# Nanobody substitutions against a PTS EIIA domain

The target is a PTS EIIA type-1 domain-containing protein from Enterococcaceae.

Target sequence: MFSLFKKKKAALHSPTTGTLIPLSKVSDPVFAEGMMGPGVAIEPSIAEIYSPVEGTITTVFPTKHAIGIKSKNGKEILLHIGIDTVELNGEGFDIQVKEGDKVSPDTLLVRVDHSLLKAKGKASTLMVLFPEEKDLPSVQERSVSAKEEIFSLD

Starting nanobody, numbered sequentially rather than by an antibody scheme: EVQLVESGGGVVQPGGSLRLSCAASGFTLYFTLMSWVRQAPGKGPEWVSAINWARGTGYYADSVKGRFTISRDNSKNTLYLQMNSLRPEDTALYYCAKDPESLNKGRFDISSQGTLVTVSS

A model of the two together, with the target as the first chain:
């Protein structure tokens, strides 16, 4: 019976609608220089943030600005919402998930009040980080829609 | 509740060595860039070193590069700073911090007492 089911290929999906950019172009050098691992960034145009992968929520940070996810194929992912947004202490983040929840690219994780972030002087740049990985495929700046596949994680 | 507890400070002669420890609890270290930050008398906070916990990769301020080594022990959730060839200008109160994006901006969320290092003859 298991031989009749294809193993689903793991892929990174855009968690939001906006502009995909290489991580090296993010304004904060900690992220741009890869100190938190390789990744991609999206400048969001909508409030909704979906899971970038099929997987399980491993951590929802108390300050709600970051979410840890383990992908179905075992990759650790940190979704970091904005820059210096830890300082907001949860304000502006409407979390929809908890630790242990199973997620897919269709699963809404959080709604972000980008106007509030702007009023507080915080960039809304969304970063999808892979703390354990050495490299990821290169990306070029382009428009993306939420849930759109960016590249394979196999 | 997040807790960071520093230890290992003391009085040491120039050229001496100390090893600082930071015991961490109340959060996952896996997704962190943990830092050592110091504050000399009458000065603002200065970033010293950072470690990517997941990979164990260390980063250093120019003032300490080659003299200090950051490390961590996953089994004890403990961050270390090995300080060699200590100089009088290394005299400071040393803290550990968990806020990665404040590193280059000089803004640190310091919520602990720190550990005092005094380098004098």
């Amino acid at each position: 019976m298991f031989s009749l089911f294809k193993k689903k290929k793991a892929a990174l999906h855009s968690p939001t609608t906006g502009t995909l950019i290489p991580l090296s172009k993010v304004s904060d050098p900690v992220f741009a220089e890869g100190m938190m691992g390789p990744g991609v960034a999206i400048e969001p145009s909508i409030a909704e943030i979906y899971s970038p992968v099929e997987g399980t929520i491993t951590t929802v940070f108390p300050t709600k600005h970051a979410i840890g996810i383990k992908s179905k194929n075992g990759k650790e992912i940190l979704l970091h919402i904005g820059i210096d947004t830890v300082e907001l202490n949860g304000e502006g983040f409407d979390i929809q998930v908890k630790e242990g929840d199973k997620v897919s690219p269709d699963t809404l994780l959080v709604r972000v009040d980008h106007s509030l972030l702007k009023a507080k002087g915080k960039a809304s740049t969304l970063m999808v980080l892979f703390p354990e990985e050495k490299d990821l495929p290169s990306v070029q700046e382009r428009s993306v829609s939420a849930k759109e596949e960016i590249f394979s994680l196999d | 509740e997040v807790q960071l507890v520093e230890s290992g400070g003391g009085v040491v002669q120039p050229g001496g060595s100390l090893r600082l420890s930071c015991a961490a609890s109340g959060f996952t270290l896996y997704f962190t860039l943990m830092s050592w930050v110091r504050q000399a008398p009458g000065k603002g906070p200065e970033w010293v070193s950072a470690i990517n916990w997941a990979r164990g990769t260390g980063y250093y301020a120019d003032s300490v590069k080659g003299r200090f080594t950051i490390s961590r022990d996953n089994s004890k959730n403990t961050l270390y700073l090995q300080m060699n060839s200590l100089r009088p200008e290394d005299t400071a109160l040393y803290y550990c911090a968990k806020d990665p994006e404040s590193l280059n901006k000089g803004r640190f969320d310091i919520s602990s007492q720190g550990t005092l290092v005094t380098v004098s003859s």

All structures and changes in binding described here are computed predictions, not measurements.

## CDR1 and the neighbouring loops

Round 1 tries F31D in CDR1, where the binder's phenylalanine lies against target F61, G68, L78 and P131. Predicted binding is far weaker, and the variant cannot be placed reliably. This largely nonpolar patch probably cannot compensate a carboxylate for the water it would shed.

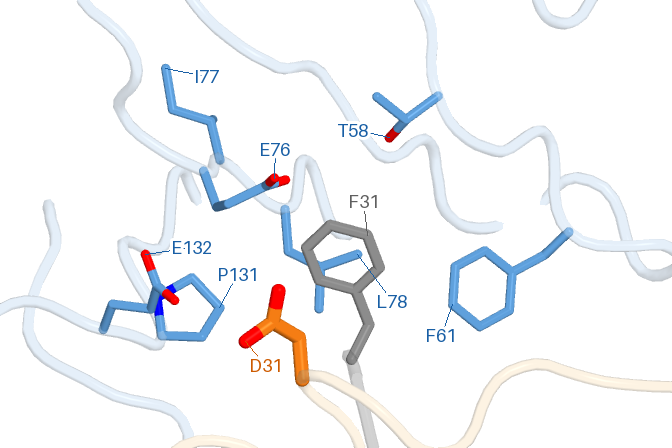
F31D overlaid on the earlier pose near target F61, L78 and P131, with the old side chain gray, the new one orange and target residues blue. Each close-up shows one of several predicted models, with close polar atoms joined by dashes; the text goes by what most predictions agree on, which may be fewer bonds.

Round 2 makes L33Y, replacing a leucine that rests on target M35 and M36. Predicted affinity falls sharply. No dependable pose emerges, but a rigid phenol ring may be too bulky beside the methionines.

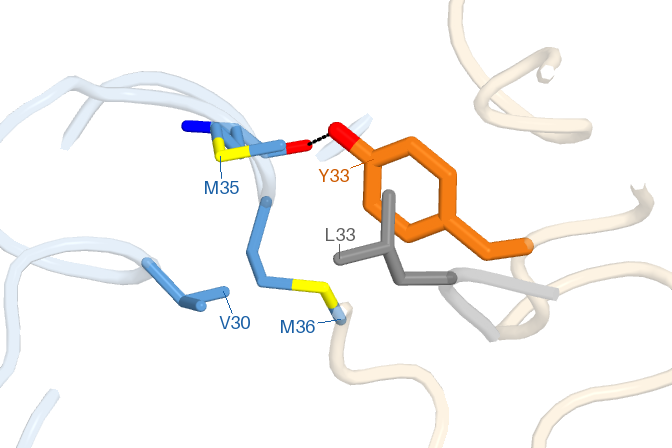
L33Y beside target V30, M35 and M36.

Round 3 tests S102Y/N104E in CDR3. Binder S102 has no consistent partner, while N104 touches target P29. The pair is predicted to be deleterious. The binding geometry becomes uncertain, and either the added bulk or the new charge near an acidic surface could be responsible.

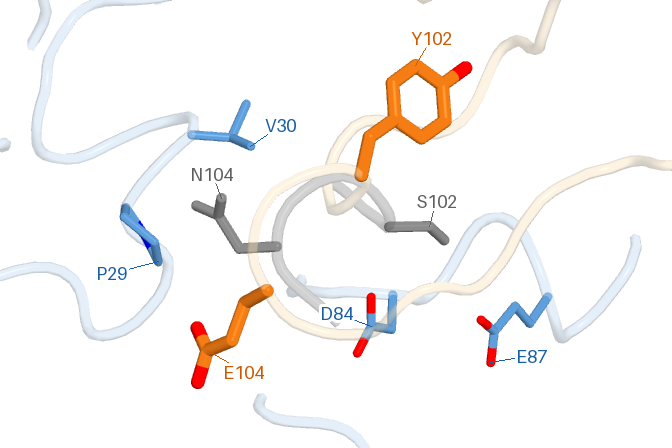
S102Y/N104E with target P29, V30, D84 and E87.

Round 4 combines T28H/R55M. Binder T28 grazes target T59, and R55 lies along target P131, E132 and K134. Predicted affinity is lower. H28 remains marginal, M55 keeps P131 and E132 but loses K134, and binder L33 leaves target M36. Removing a positive charge near E132 may matter, though neither substitution is tested alone.

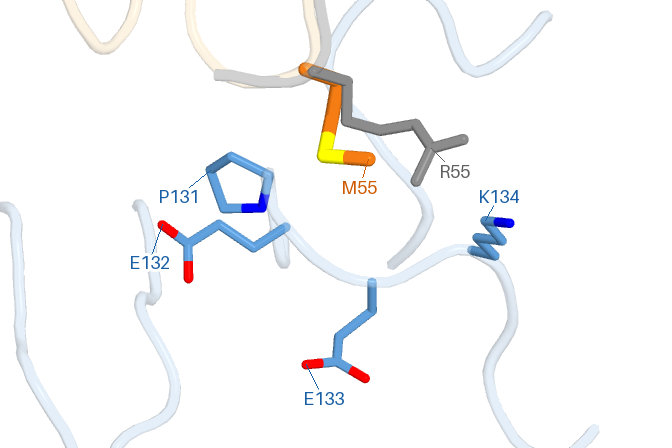
R55M beside target P131, E132 and K134.

Round 5, F31M/L33S, changes the binder residues that cover the target's F61/L78 patch and its M35/M36 pair. Predicted binding weakens greatly, with no trustworthy pose. Lost hydrophobic packing is a likely cause, but the cost cannot be divided between the two positions.

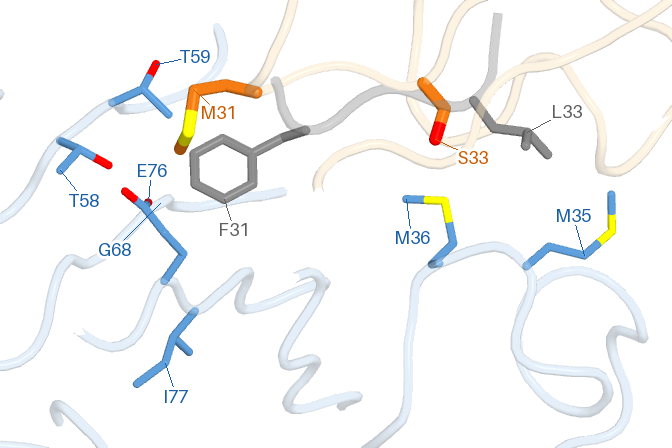
F31M/L33S with target M35, M36, T59 and G68.

## The CDR2 flank

In round 6, still on the starting design, Y59F removes the hydroxyl from a ring that contacts target M35. Predicted affinity rises, and this variant becomes the incumbent. F59 keeps the contact, while binder R55 gains a hydrogen bond to the backbone of target E132. A fully nonpolar ring may suit the methionine better, although its link to the new bond is unclear.

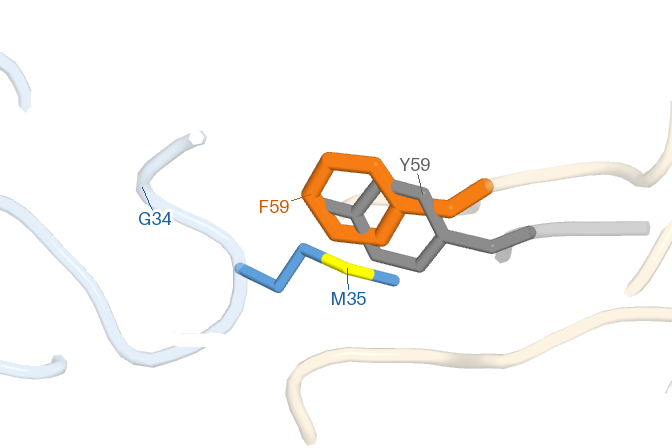
Y59F beside target G34 and M35.

Round 7 introduces T57D at a binder position with no lasting target contact. The substitution is predicted to be neutral and is not kept. D57 also finds no partner, which may explain why its charge is tolerated. Elsewhere, binder L33 gains target V30, binder P100 loses target M36, and the R55 hydrogen bond disappears.

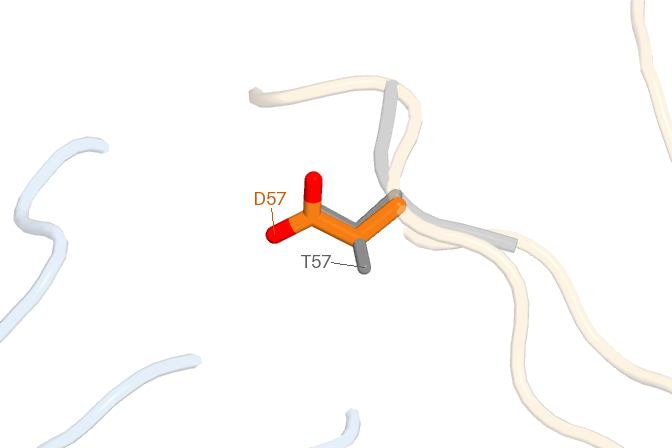
T57D, with no target residue near enough to draw.

## The CDR3 loop

Round 8 tries P100V/N104S. Binder P100 sits against target M36, while N104 touches target P29 and hydrogen-bonds to D28. Predicted binding is about the same, so the incumbent stays. V100 only brushes target V30 and S104 has no stable contact. New contacts may offset these losses, as binder L33 reaches V30 and S102 hydrogen-bonds to D28.

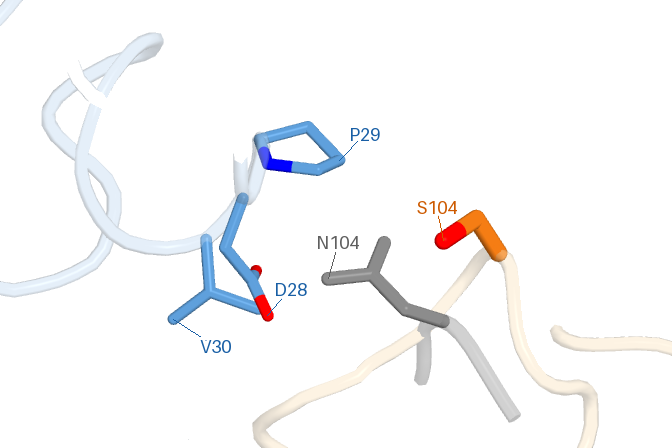
N104S near target D28, P29 and V30.

Round 9 makes the conservative pair L103I/R107K. In the incumbent, L103 leans on target V30 and R107 just reaches target E87. Predicted affinity is higher, and both substitutions carry forward. I103 still meets V30, and K107 lightly touches target D84 and E87. Such similar contacts do not explain the gain.

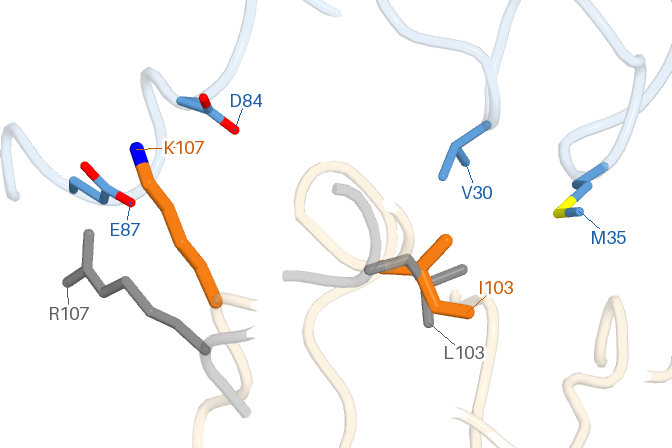
L103I/R107K with target V30, M35, D84 and E87.

Round 10 tests P100V/D109G, replacing the proline on target M36 and an aspartate with no regular partner. Predicted binding is stronger, giving a new incumbent. V100 skims target V30, and G109 makes no steady contact. Binder F59 gains target G34 and the S102 backbone hydrogen-bonds to target D28, although binder N104 loses target P29 and E101 now lies near the like-charged D28. The loop may settle differently, or shedding a negative charge may help against this acidic site. Round 8 used another partner and background for P100V, so neither substitution can take sole credit.

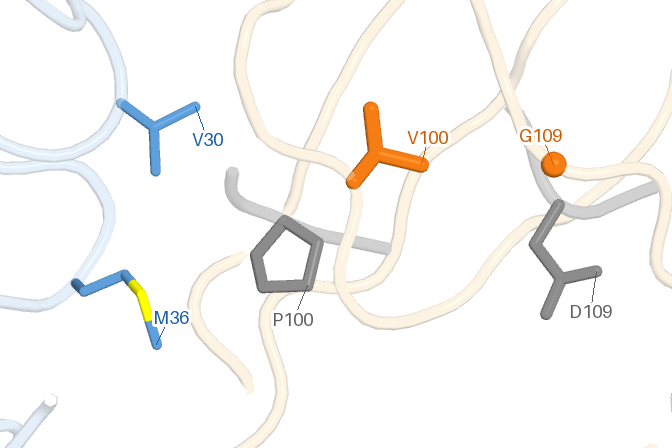
P100V/D109G with target V30 and M36.

## Across the binding face

Round 11 applies Y30G/F31N. Binder Y30 lies against target E76 and E132, hydrogen-bonding to the latter, while binder F31 covers target T59, F61, G68, L78 and P131. The pair is predicted to be strongly deleterious. No reliable pose remains, plausibly because two adjacent aromatic anchors go at once.

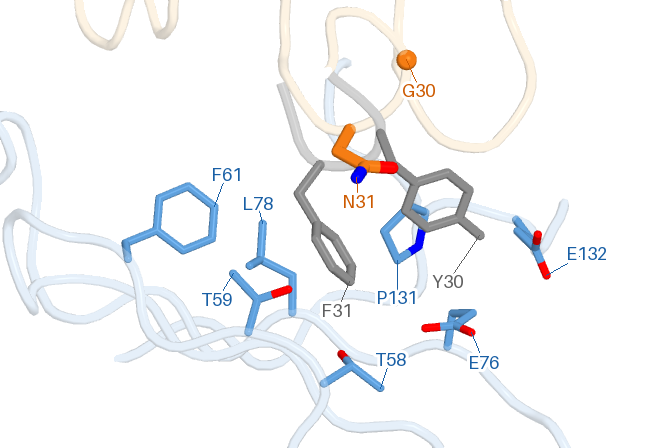
Y30G/F31N overlaid on the earlier pose near target F61, E76, L78 and E132.

Round 12 makes A50V, enlarging a binder residue that has no persistent target contact. Predicted affinity falls steeply. V50 scarcely reaches target M35, while binder W47 loses M35 and F59 loses target G34. The branched side chain may disturb its neighbours' packing, at a cost that a new salt bridge from binder K105 to target D84 does not recover.

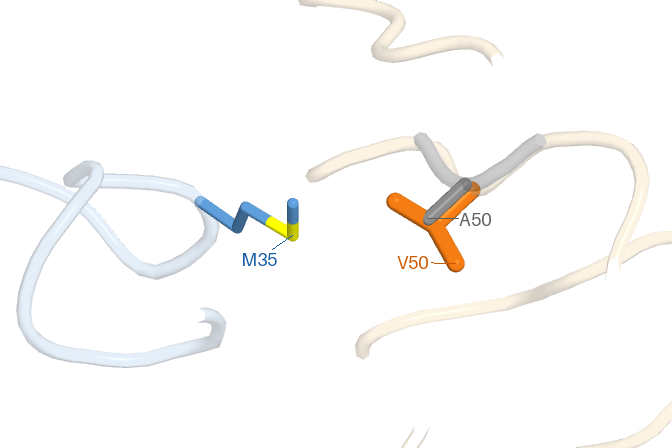
A50V beside target M35.

Round 13 reverses a charge with E101K. The glutamate contacts the target's F31 and D84 and hydrogen-bonds to H80 and the D84 backbone, while sitting near the negative charges of D28 and D84. Predicted binding is weaker. K101 makes only glancing contacts, and the bond from the binder's S102 backbone to target D28 goes, though binder K107 gains a salt bridge with target E87. The glutamate's specific hydrogen bonds seem to outweigh the nearby repulsion.

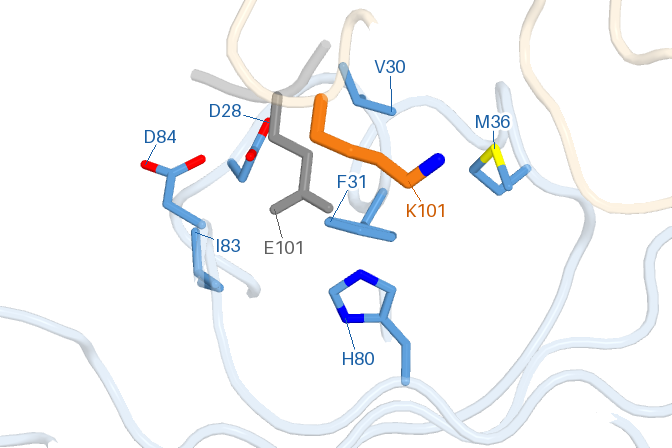
E101K among target D28, F31, H80 and D84.

Round 14 tests R55Y. The arginine runs along target P131, E132 and the like-charged K134, and hydrogen-bonds to the E132 backbone. Predicted affinity is much lower. Y55 retains only the K134 contact, suggesting that a stiff ring cannot follow this target loop as a long, flexible donor can.

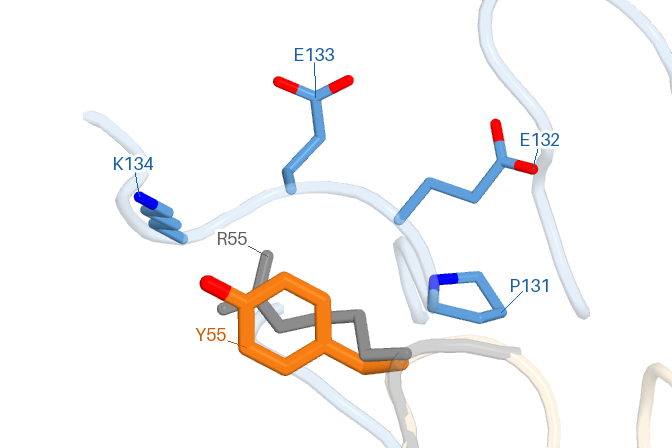
R55Y beside target P131, E132 and K134.

## CDR1 and the base of CDR3

Round 15 takes F31N alone, removing the binder's ring from the patch around target F61, L78 and P131. Predicted binding is far weaker, and the complex cannot be modelled with confidence. This substitution is therefore costly even with Y30 intact. Neutral asparagine fares as poorly as aspartate, pointing to lost nonpolar packing rather than charge alone.

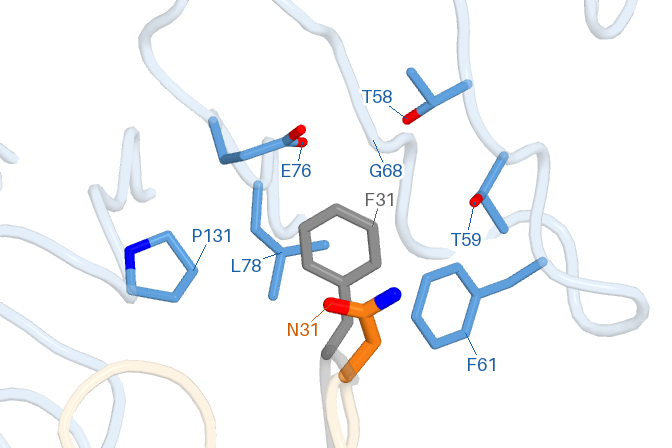
F31N overlaid on the earlier pose near target F61, G68, L78 and P131.

Round 16 tries L33M, where the leucine now contacts target V30 and M35. Predicted affinity drops a long way, leaving no credible pose. Together with L33Y, this suggests that the site depends on leucine's compact, branched shape as well as its hydrophobicity.

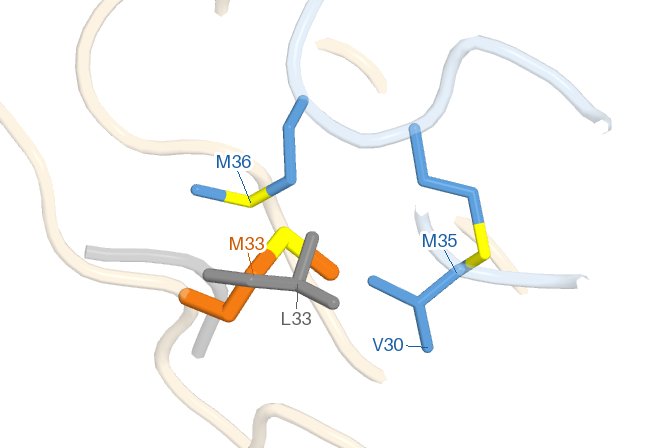
L33M beside target V30, M35 and M36.

Round 17 pairs Y30N/D99M. Binder Y30 engages target E76 and E132, while D99 lightly touches target V86. The combination is predicted to be highly deleterious. N30 holds no consistent contact, and M99 only grazes target V30. Binder F31 loses target T59, and binder E101 trades target F31 for V86 and a hydrogen bond to H65. Losing the tyrosine is a plausible cause, but D99M may contribute by shifting CDR3.

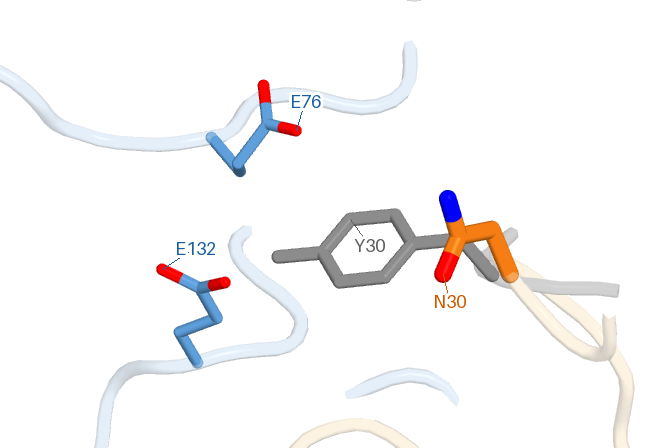
Y30N near target E76 and E132.

## The whole interface

The best design is the incumbent from round 10, carrying Y59F/P100V/L103I/R107K/D109G. Its predicted binding is far stronger than that of the starting design, and its interface is modelled with moderate confidence.

Final sequence: EVQLVESGGGVVQPGGSLRLSCAASGFTLYFTLMSWVRQAPGKGPEWVSAINWARGTGFYADSVKGRFTISRDNSKNTLYLQMNSLRPEDTALYYCAKDVESINKGKFGISSQGTLVTVSS

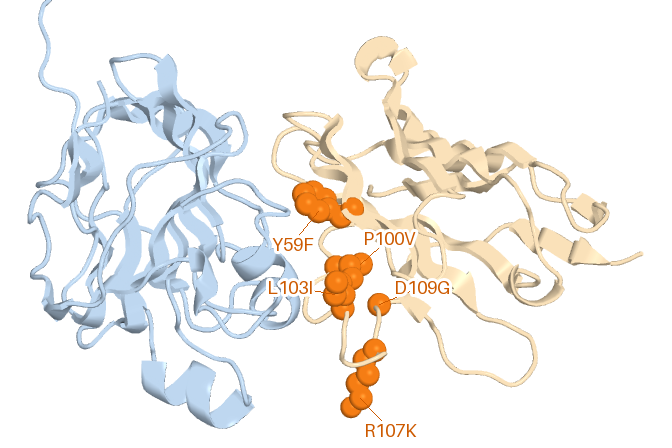
The final complex, with the target pale blue, the binder pale orange and side chains that differ from the start as orange spheres.

The predictions favor a binder with aromatic F31 on the target's F61/L78/P131 patch and leucine at position 33 against target V30 and M35. They also favor long, hydrogen-bond-donating R55 along target P131 to K134, and E101 as an acceptor for target H80 and the D84 backbone. Binder Y30 appears useful beside target E76 and E132, although it is only ever changed in pairs. Around target M35, the preferred arrangement is a small residue at binder position 50, with W47 and a nonpolar ring at 59.

Predicted gains come from Y59F and from paired CDR3 substitutions that leave these anchors in place. The predictions disfavor small polar residues at binder position 31, tyrosine or methionine at 33, valine at 50 and tyrosine at 55. They also argue against turning E101 into lysine simply because the surrounding target surface is acidic.